The starting design was a 94-residue helical minibinder set against a Clostridium toxin of the RelE/ParE family, from a type II toxin-antitoxin system.

Target: MQNTITYSPHYNKKINKIFDDLECISTARMARFLKSYINAIETITIYANSSSNPNEKRLQMLNYKFKFFDEYVLIYRISNSNIIKMRDIYSQNENYQEYI

Starting design: SLREELREIIEELQEVQRALDEEASDDEAAERYEEIAEEHGEGFFIDAGFLAALFEIVDSDDVDEEFLEDVIKFLRRRLRRGQRQLREIRRQRQ

Modelled complex:
Amino acid sequence: MQNTITYSPHYNKKINKIFDDLECISTARMARFLKSYINAIETITIYANSSSNPNEKRLQMLNYKFKFFDEYVLIYRISNSNIIKMRDIYSQNENYQEYI
Amino acid sequence: SLREELREIIEELQEVQRALDEEASDDEAAERYEEIAEEHGEGFFIDAGFLAALFEIVDSDDVDEEFLEDVIKFLRRRLRRGQRQLREIRRQRQ
Repeated sequence: MQNTITYSPHYNKKINKIFDDLECISTARMARFLKSYINAIETITIYANSSSNPNEKRLQMLNYKFKFFDEYVLIYRISNSNIIKMRDIYSQNENYQEYI
Repeated sequence: SLREELREIIEELQEVQRALDEEASDDEAAERYEEIAEEHGEGFFIDAGFLAALFEIVDSDDVDEEFLEDVIKFLRRRLRRGQRQLREIRRQRQ
């Protein structure tokens, strides 16, 4: 069973910045990222509820999930209609739970 | 070749995306489009930044056959979904 993912304009801006930064480093680094990203997206589409839960109760009640991949974390929520809304992406080294 | 196949799939996805954007150009059409996506439980939209990144690396020696096969399989699934949704939207408008 596969879920629908929608992407916010904010997410698109952030992922594009990451693509630009990685391309400046090397094609090999970009390829590694993209392969990990594809696997993360496929896992989310199939097993949306299996990702990590946030620590904060408010985010838990809003059905936020964290999917870790490569050096990053995808932040998404599962709506009442089982649509996955991709909200943000952060480096794992950031204090991302404080900014949501 | 796998690289040529990947380029063709990316172009087809971009065409489907443009067609879907055209079909959802007003509020009523956009709402109908979202209803169809929810009803079928399928996502047709693919991350636009992802496609652009793929175009940047498609010819690089750093991508091997395993990468190309994985990406092609991933994109073909999305292409089939997007084409199906586009046909449904157009059929309902008739």

Binder helix 3 laid F50, A53, L54 and I57 across a hydrophobic patch around target F19, M30 and L34. Helix 4 extended the packing with F67, V71 and F74 and formed salt bridges to target K35 and E42. All structures and binding effects here were computed, not measured.

## Mutant 1: E66L/F67W

E66L/F67W ranked far worse than the start and could not be placed reliably. E66 had paired with target K35, while F67 rested against target A31, L34 and K35. Leucine cannot form that salt bridge, and tryptophan may have been too bulky.

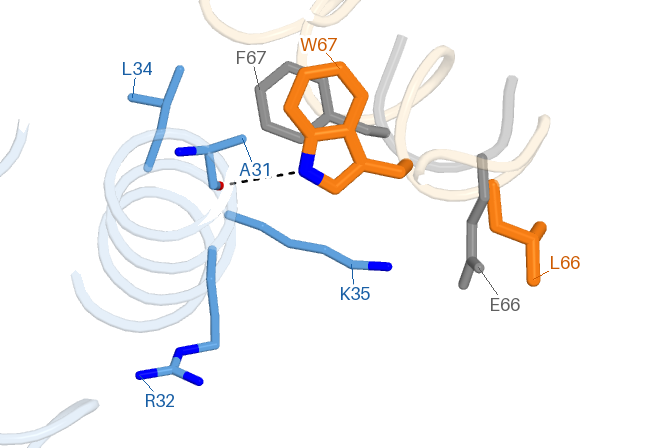
E66L and F67W near target A31, R32, L34 and K35, with old side chains gray, new ones orange and target residues blue. The close-ups each come from a single predicted structure, whose polar contacts are dashed; the text follows the consensus of the predictions, so the two can differ.

## Mutant 2: A53F/E56H/I57L

A53F/E56H/I57L was predicted to weaken binding, with an uncertain pose. Histidine removed a negative charge beside target E23, but reshaping A53 and I57, which both met target M30 and L34, may have cost more.

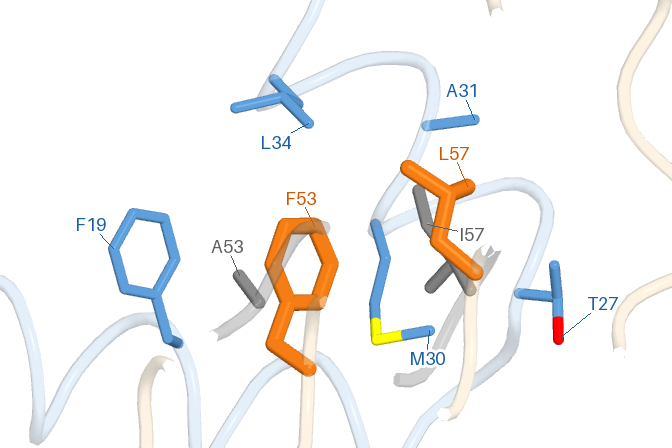
A53F and I57L amid target F19, T27, M30, A31 and L34.

## Mutant 3: G49E/A53I/R81A

G49E/A53I/R81A was expected to hurt, and no dependable arrangement emerged. R81 had only grazed target Q2. G49 and A53 lay near target F19, where larger side chains may have crowded the helix.

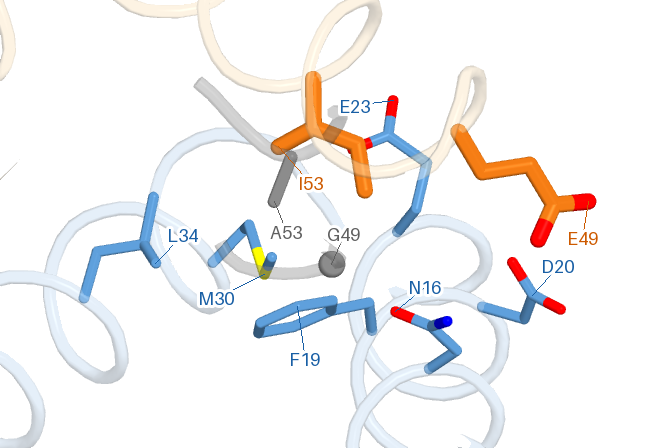
G49E and A53I near target N16, F19, M30 and L34.

## Mutant 4: I57S/D62E

I57S/D62E was predicted to be highly damaging, leaving the binding mode unresolved. Small, polar serine probably could not replace I57 against target T27, M30, A31 and L34. The longer glutamate may also have disrupted D62's hydrogen bond to the backbone of target A28.

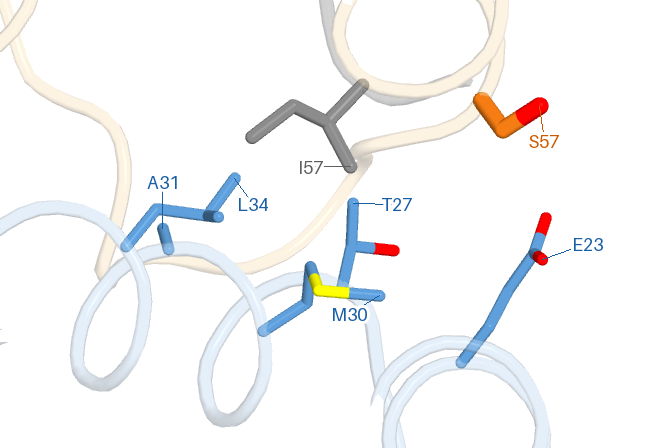
I57S, overlaid on the earlier pose, near target T27, M30, A31 and L34.

## Mutant 5: D47E/K73R

D47E/K73R ranked better and became the best design so far. D47 had only skimmed the target, whereas E47 packed against target Y37 and hydrogen-bonded to it. R73 made no lasting contact, suggesting that glutamate's extra reach mattered, though neither substitution was tested alone.

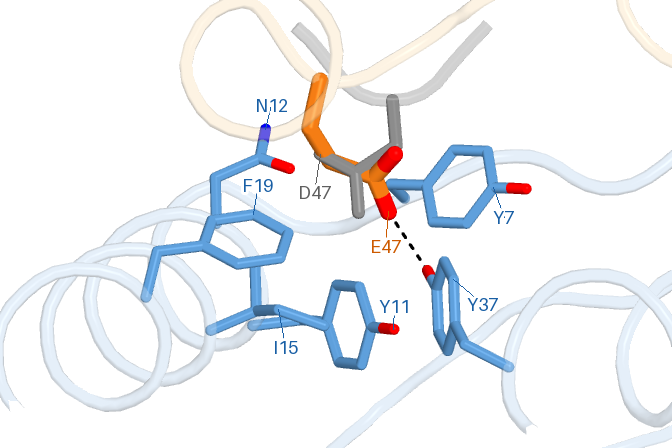
D47E near target Y7, N12, I15 and Y37.

## Mutant 6: E15S/E47D/A53R

With E15S/E47D/A53R, the modelled interaction got weaker. Binder position 15 stayed uninvolved, while D47 lost hold of target Y37. R53 gained salt bridges to target D20 and E23, but I57 came away from target M30, so the losses apparently outweighed the new charge pairs.

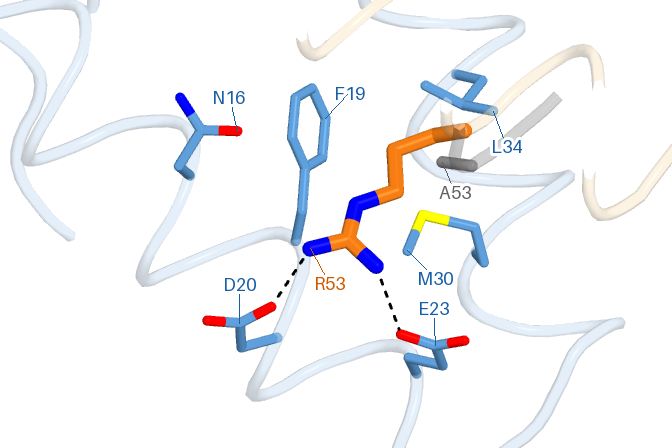
A53R beside target F19, D20, E23 and M30.

## Mutant 7: G41D/E47D

G41D/E47D ranked worse and gave no trustworthy pose. The G41 backbone had hydrogen-bonded to target T4, perhaps relying on glycine's flexibility, and shortening E47 probably sacrificed its bond to target Y37.

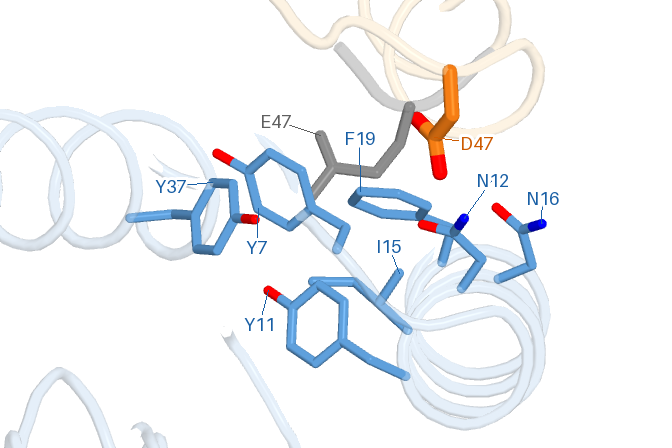
E47D, overlaid on the earlier pose, near target N12, N16 and Y37.

## Mutant 8: I57H/D62A/R78A

I57H/D62A/R78A was predicted to weaken binding greatly. Its placement was uncertain, but it replaced a hydrophobic side chain on target M30 and A31, a hydrogen-bond partner for target T27 and A28, and a salt bridge partner for target E42. Any of these could have mattered.

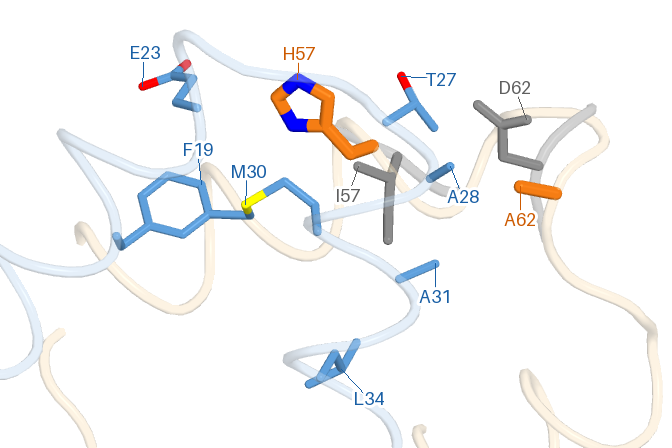
I57H and D62A near target T27, A28, M30 and A31.

## Mutant 9: S60D/D70M

S60D/D70M ranked far worse, with no clear fit. S60 had hydrogen-bonded to target T27, while D70 only brushed target K35 and I38. Aspartate lacks serine's donor hydroxyl and may have repelled binder D62, though methionine could also have contributed.

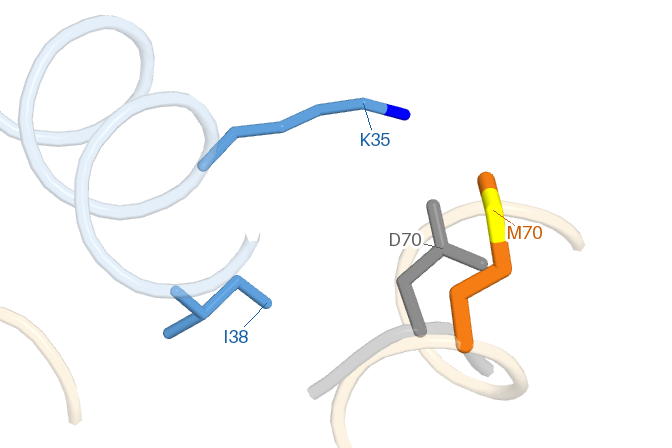
D70M, overlaid on the earlier pose, beside target K35 and I38.

## Mutant 10: E38F/F50M/D70I

E38F/F50M/D70I was predicted to be advantageous and was carried forward. F38 kept the contact with target I83, and M50 retained target F19, L34 and Y37 but not I38. I70 now leaned on target K35, whose long hydrocarbon stem can suit nonpolar neighbours. Added hydrophobic burial may explain the joint gain.

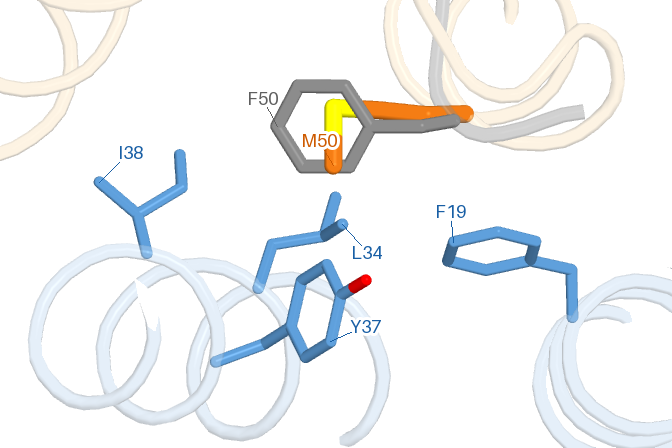
F50M among target F19, L34, Y37 and I38.

## Mutant 11: F44G/D62E/F67V

F44G/D62E/F67V was expected to hurt badly, and its pose remained doubtful. Valine probably underfilled F67's place against target A31, L34 and K35, while glutamate may have overshot the target A28 backbone. F44 had no stable contact, but glycine could have loosened its loop.

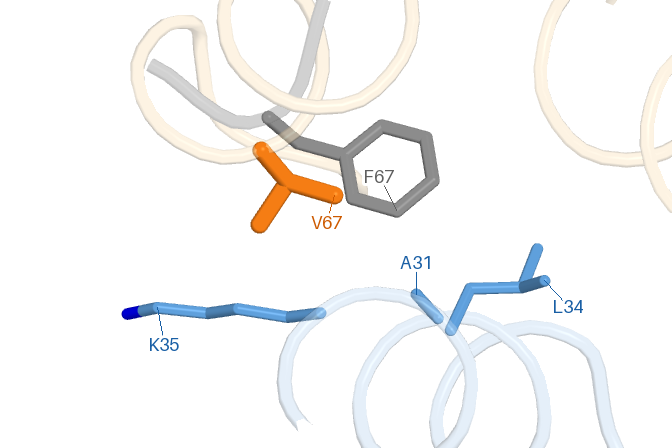
F67V beside target A31, L34 and K35.

## Mutant 12: E42R/A53L/V71I

E42R/A53L/V71I made the modelled interaction weaker. L53 reached target F19, E23 and L34 as well as M30, and I71 stayed on target I38, but binder position 42 lost its backbone hydrogen bond to target T4. That loss or a strained fit may have offset the broader packing.

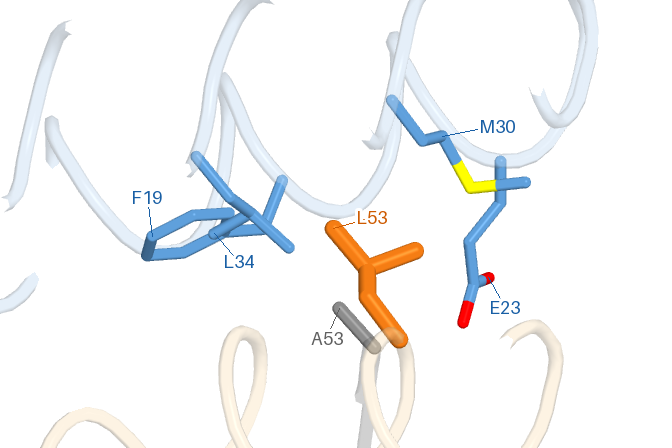
A53L among target F19, E23, M30 and L34.

## Mutant 13: I46D/A52R/E56R

I46D/A52R/E56R was predicted to strengthen binding and became the best design so far. Unlike I46, D46 engaged target N12 and N16, through backbone hydrogen bonds. R52 and R56 formed salt bridges with target D20 and E23 respectively, complementing this acidic patch. The binder shifted, extending F38's packing to target Y7, S8 and K85 while E47 and M50 left target Y37.

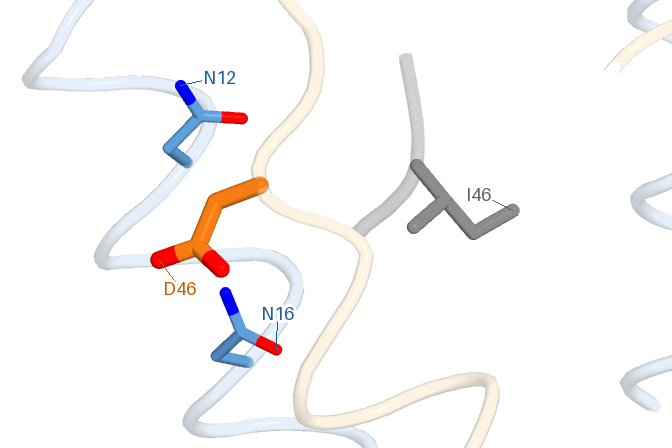
I46D near target N12 and N16, with the old binder overlaid on the new pose.

## Mutant 14: D46L/R77A

D46L/R77A was predicted to be damaging. L46 lost the hydrogen bonds to target N12 and N16, and A77 lost the salt bridge to target E42. The binder also moved, drawing F38 off target T6, Y7 and K85, so the cost may have spread beyond the substituted sites.

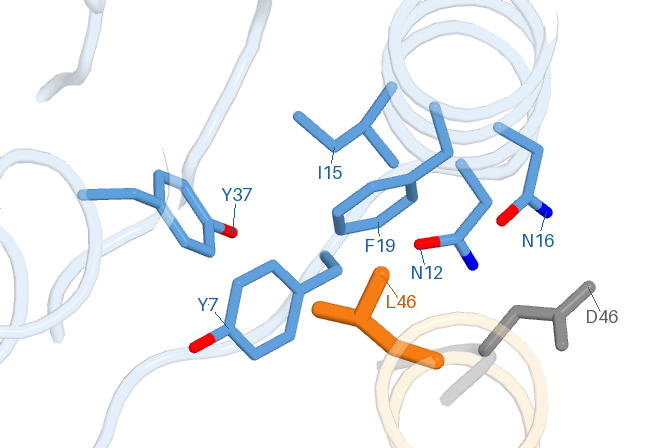
D46L near target Y7, N12, N16 and Y37.

## Mutant 15: E35R/F74I

With E35R/F74I, the modelled interaction became much weaker. R35 found no steady partner, while I74 still met target I38 and added target E42. These local changes explain little, but the pose shifted and binder F38 lost target T6, Y7 and S8.

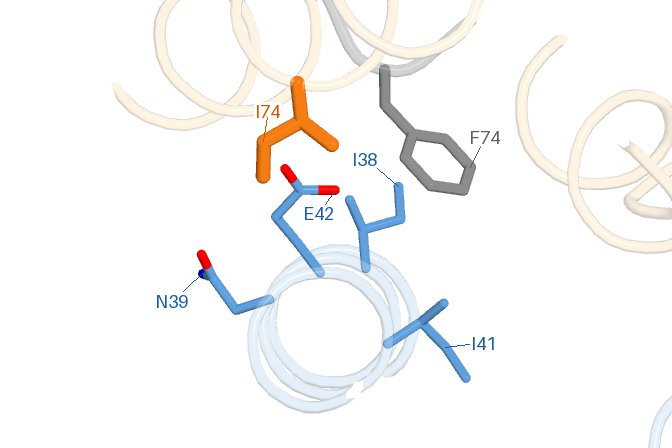
F74I beside target I38, N39, I41 and E42.

## Mutant 16: E47D/A48S

E47D/A48S was expected to help and was kept. E47 had already lost its hold on target Y37, which may be why shortening it was now acceptable. D47 and S48 only grazed target N16, so the benefit was probably indirect: M50 regained target Y37, A53 met target F19, and R78 hydrogen-bonded to target Y7.

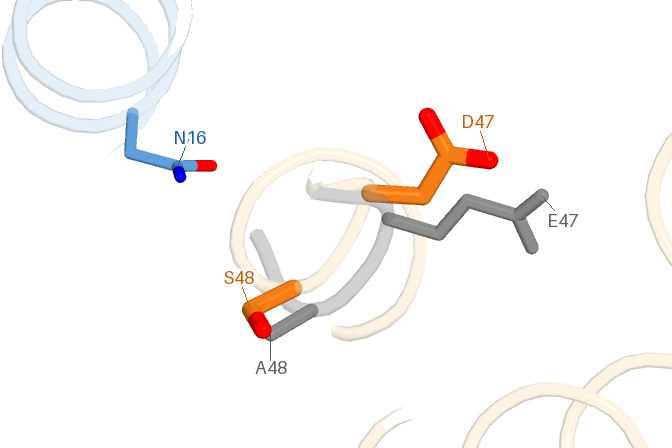
E47D and A48S beside target N16.

## Mutant 17: R52S/L54A

R52S/L54A ranked worse. S52 traded the salt bridge with target D20 for a hydrogen bond to target E23, and A54 fell short of target L34. Hydrogen bonds from G43 to target Y7 and from S60 to target T27 also disappeared, suggesting a wider loosening.

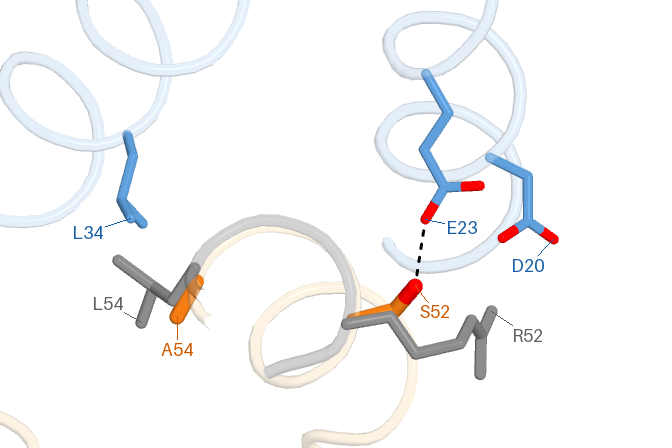
R52S and L54A near target D20, E23 and L34.

## The final design

Mutant 16 was best overall, ranking far better than the start with a confidently predicted interface. It carried E38F/I46D/A48S/F50M/A52R/E56R/D70I/K73R, position 47 having returned to aspartate.

Final design: SLREELREIIEELQEVQRALDEEASDDEAAERYEEIAFEHGEGFFDDSGMLRALFRIVDSDDVDEEFLEIVIRFLRRRLRRGQRQLREIRRQRQ

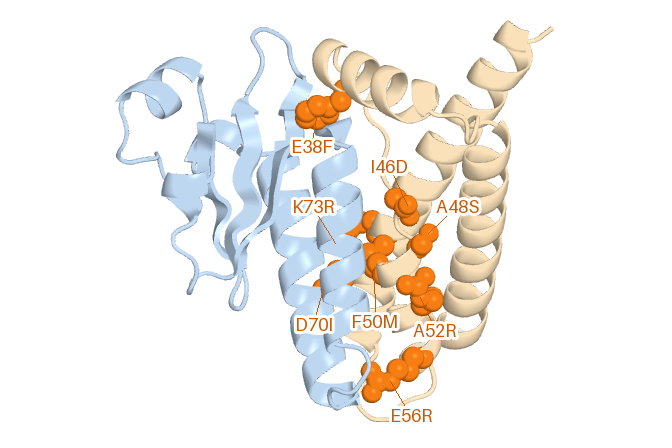
The final complex, with the target pale blue, the binder pale orange and side chains that differ from the start as orange spheres.

## What this target wants

Because substitutions came in groups, preferences at single positions are inferences. The predictions favor a hydrophobic core of binder M50, A53, L54, I57, F67, V71 and F74 over target F19, M30, L34 and I38, with binder I70 on target K35 and aromatic F38 against the target's strands.

Around that core, they favor complementary charges: binder R52 and R56 toward target D20 and E23, R77 toward target E42, and E66 toward target K35. Short polar side chains suit the loops, with binder D46 at target N12 and N16, and S60 and D62 at target T27 and A28. The preferred acid at binder position 47 appeared to depend on the pose.

The predictions argue against enlarging binder A53, replacing I57, D62, F67 or F74, putting a negative charge at position 60, or disturbing the loop's backbone hydrogen bonds to the target.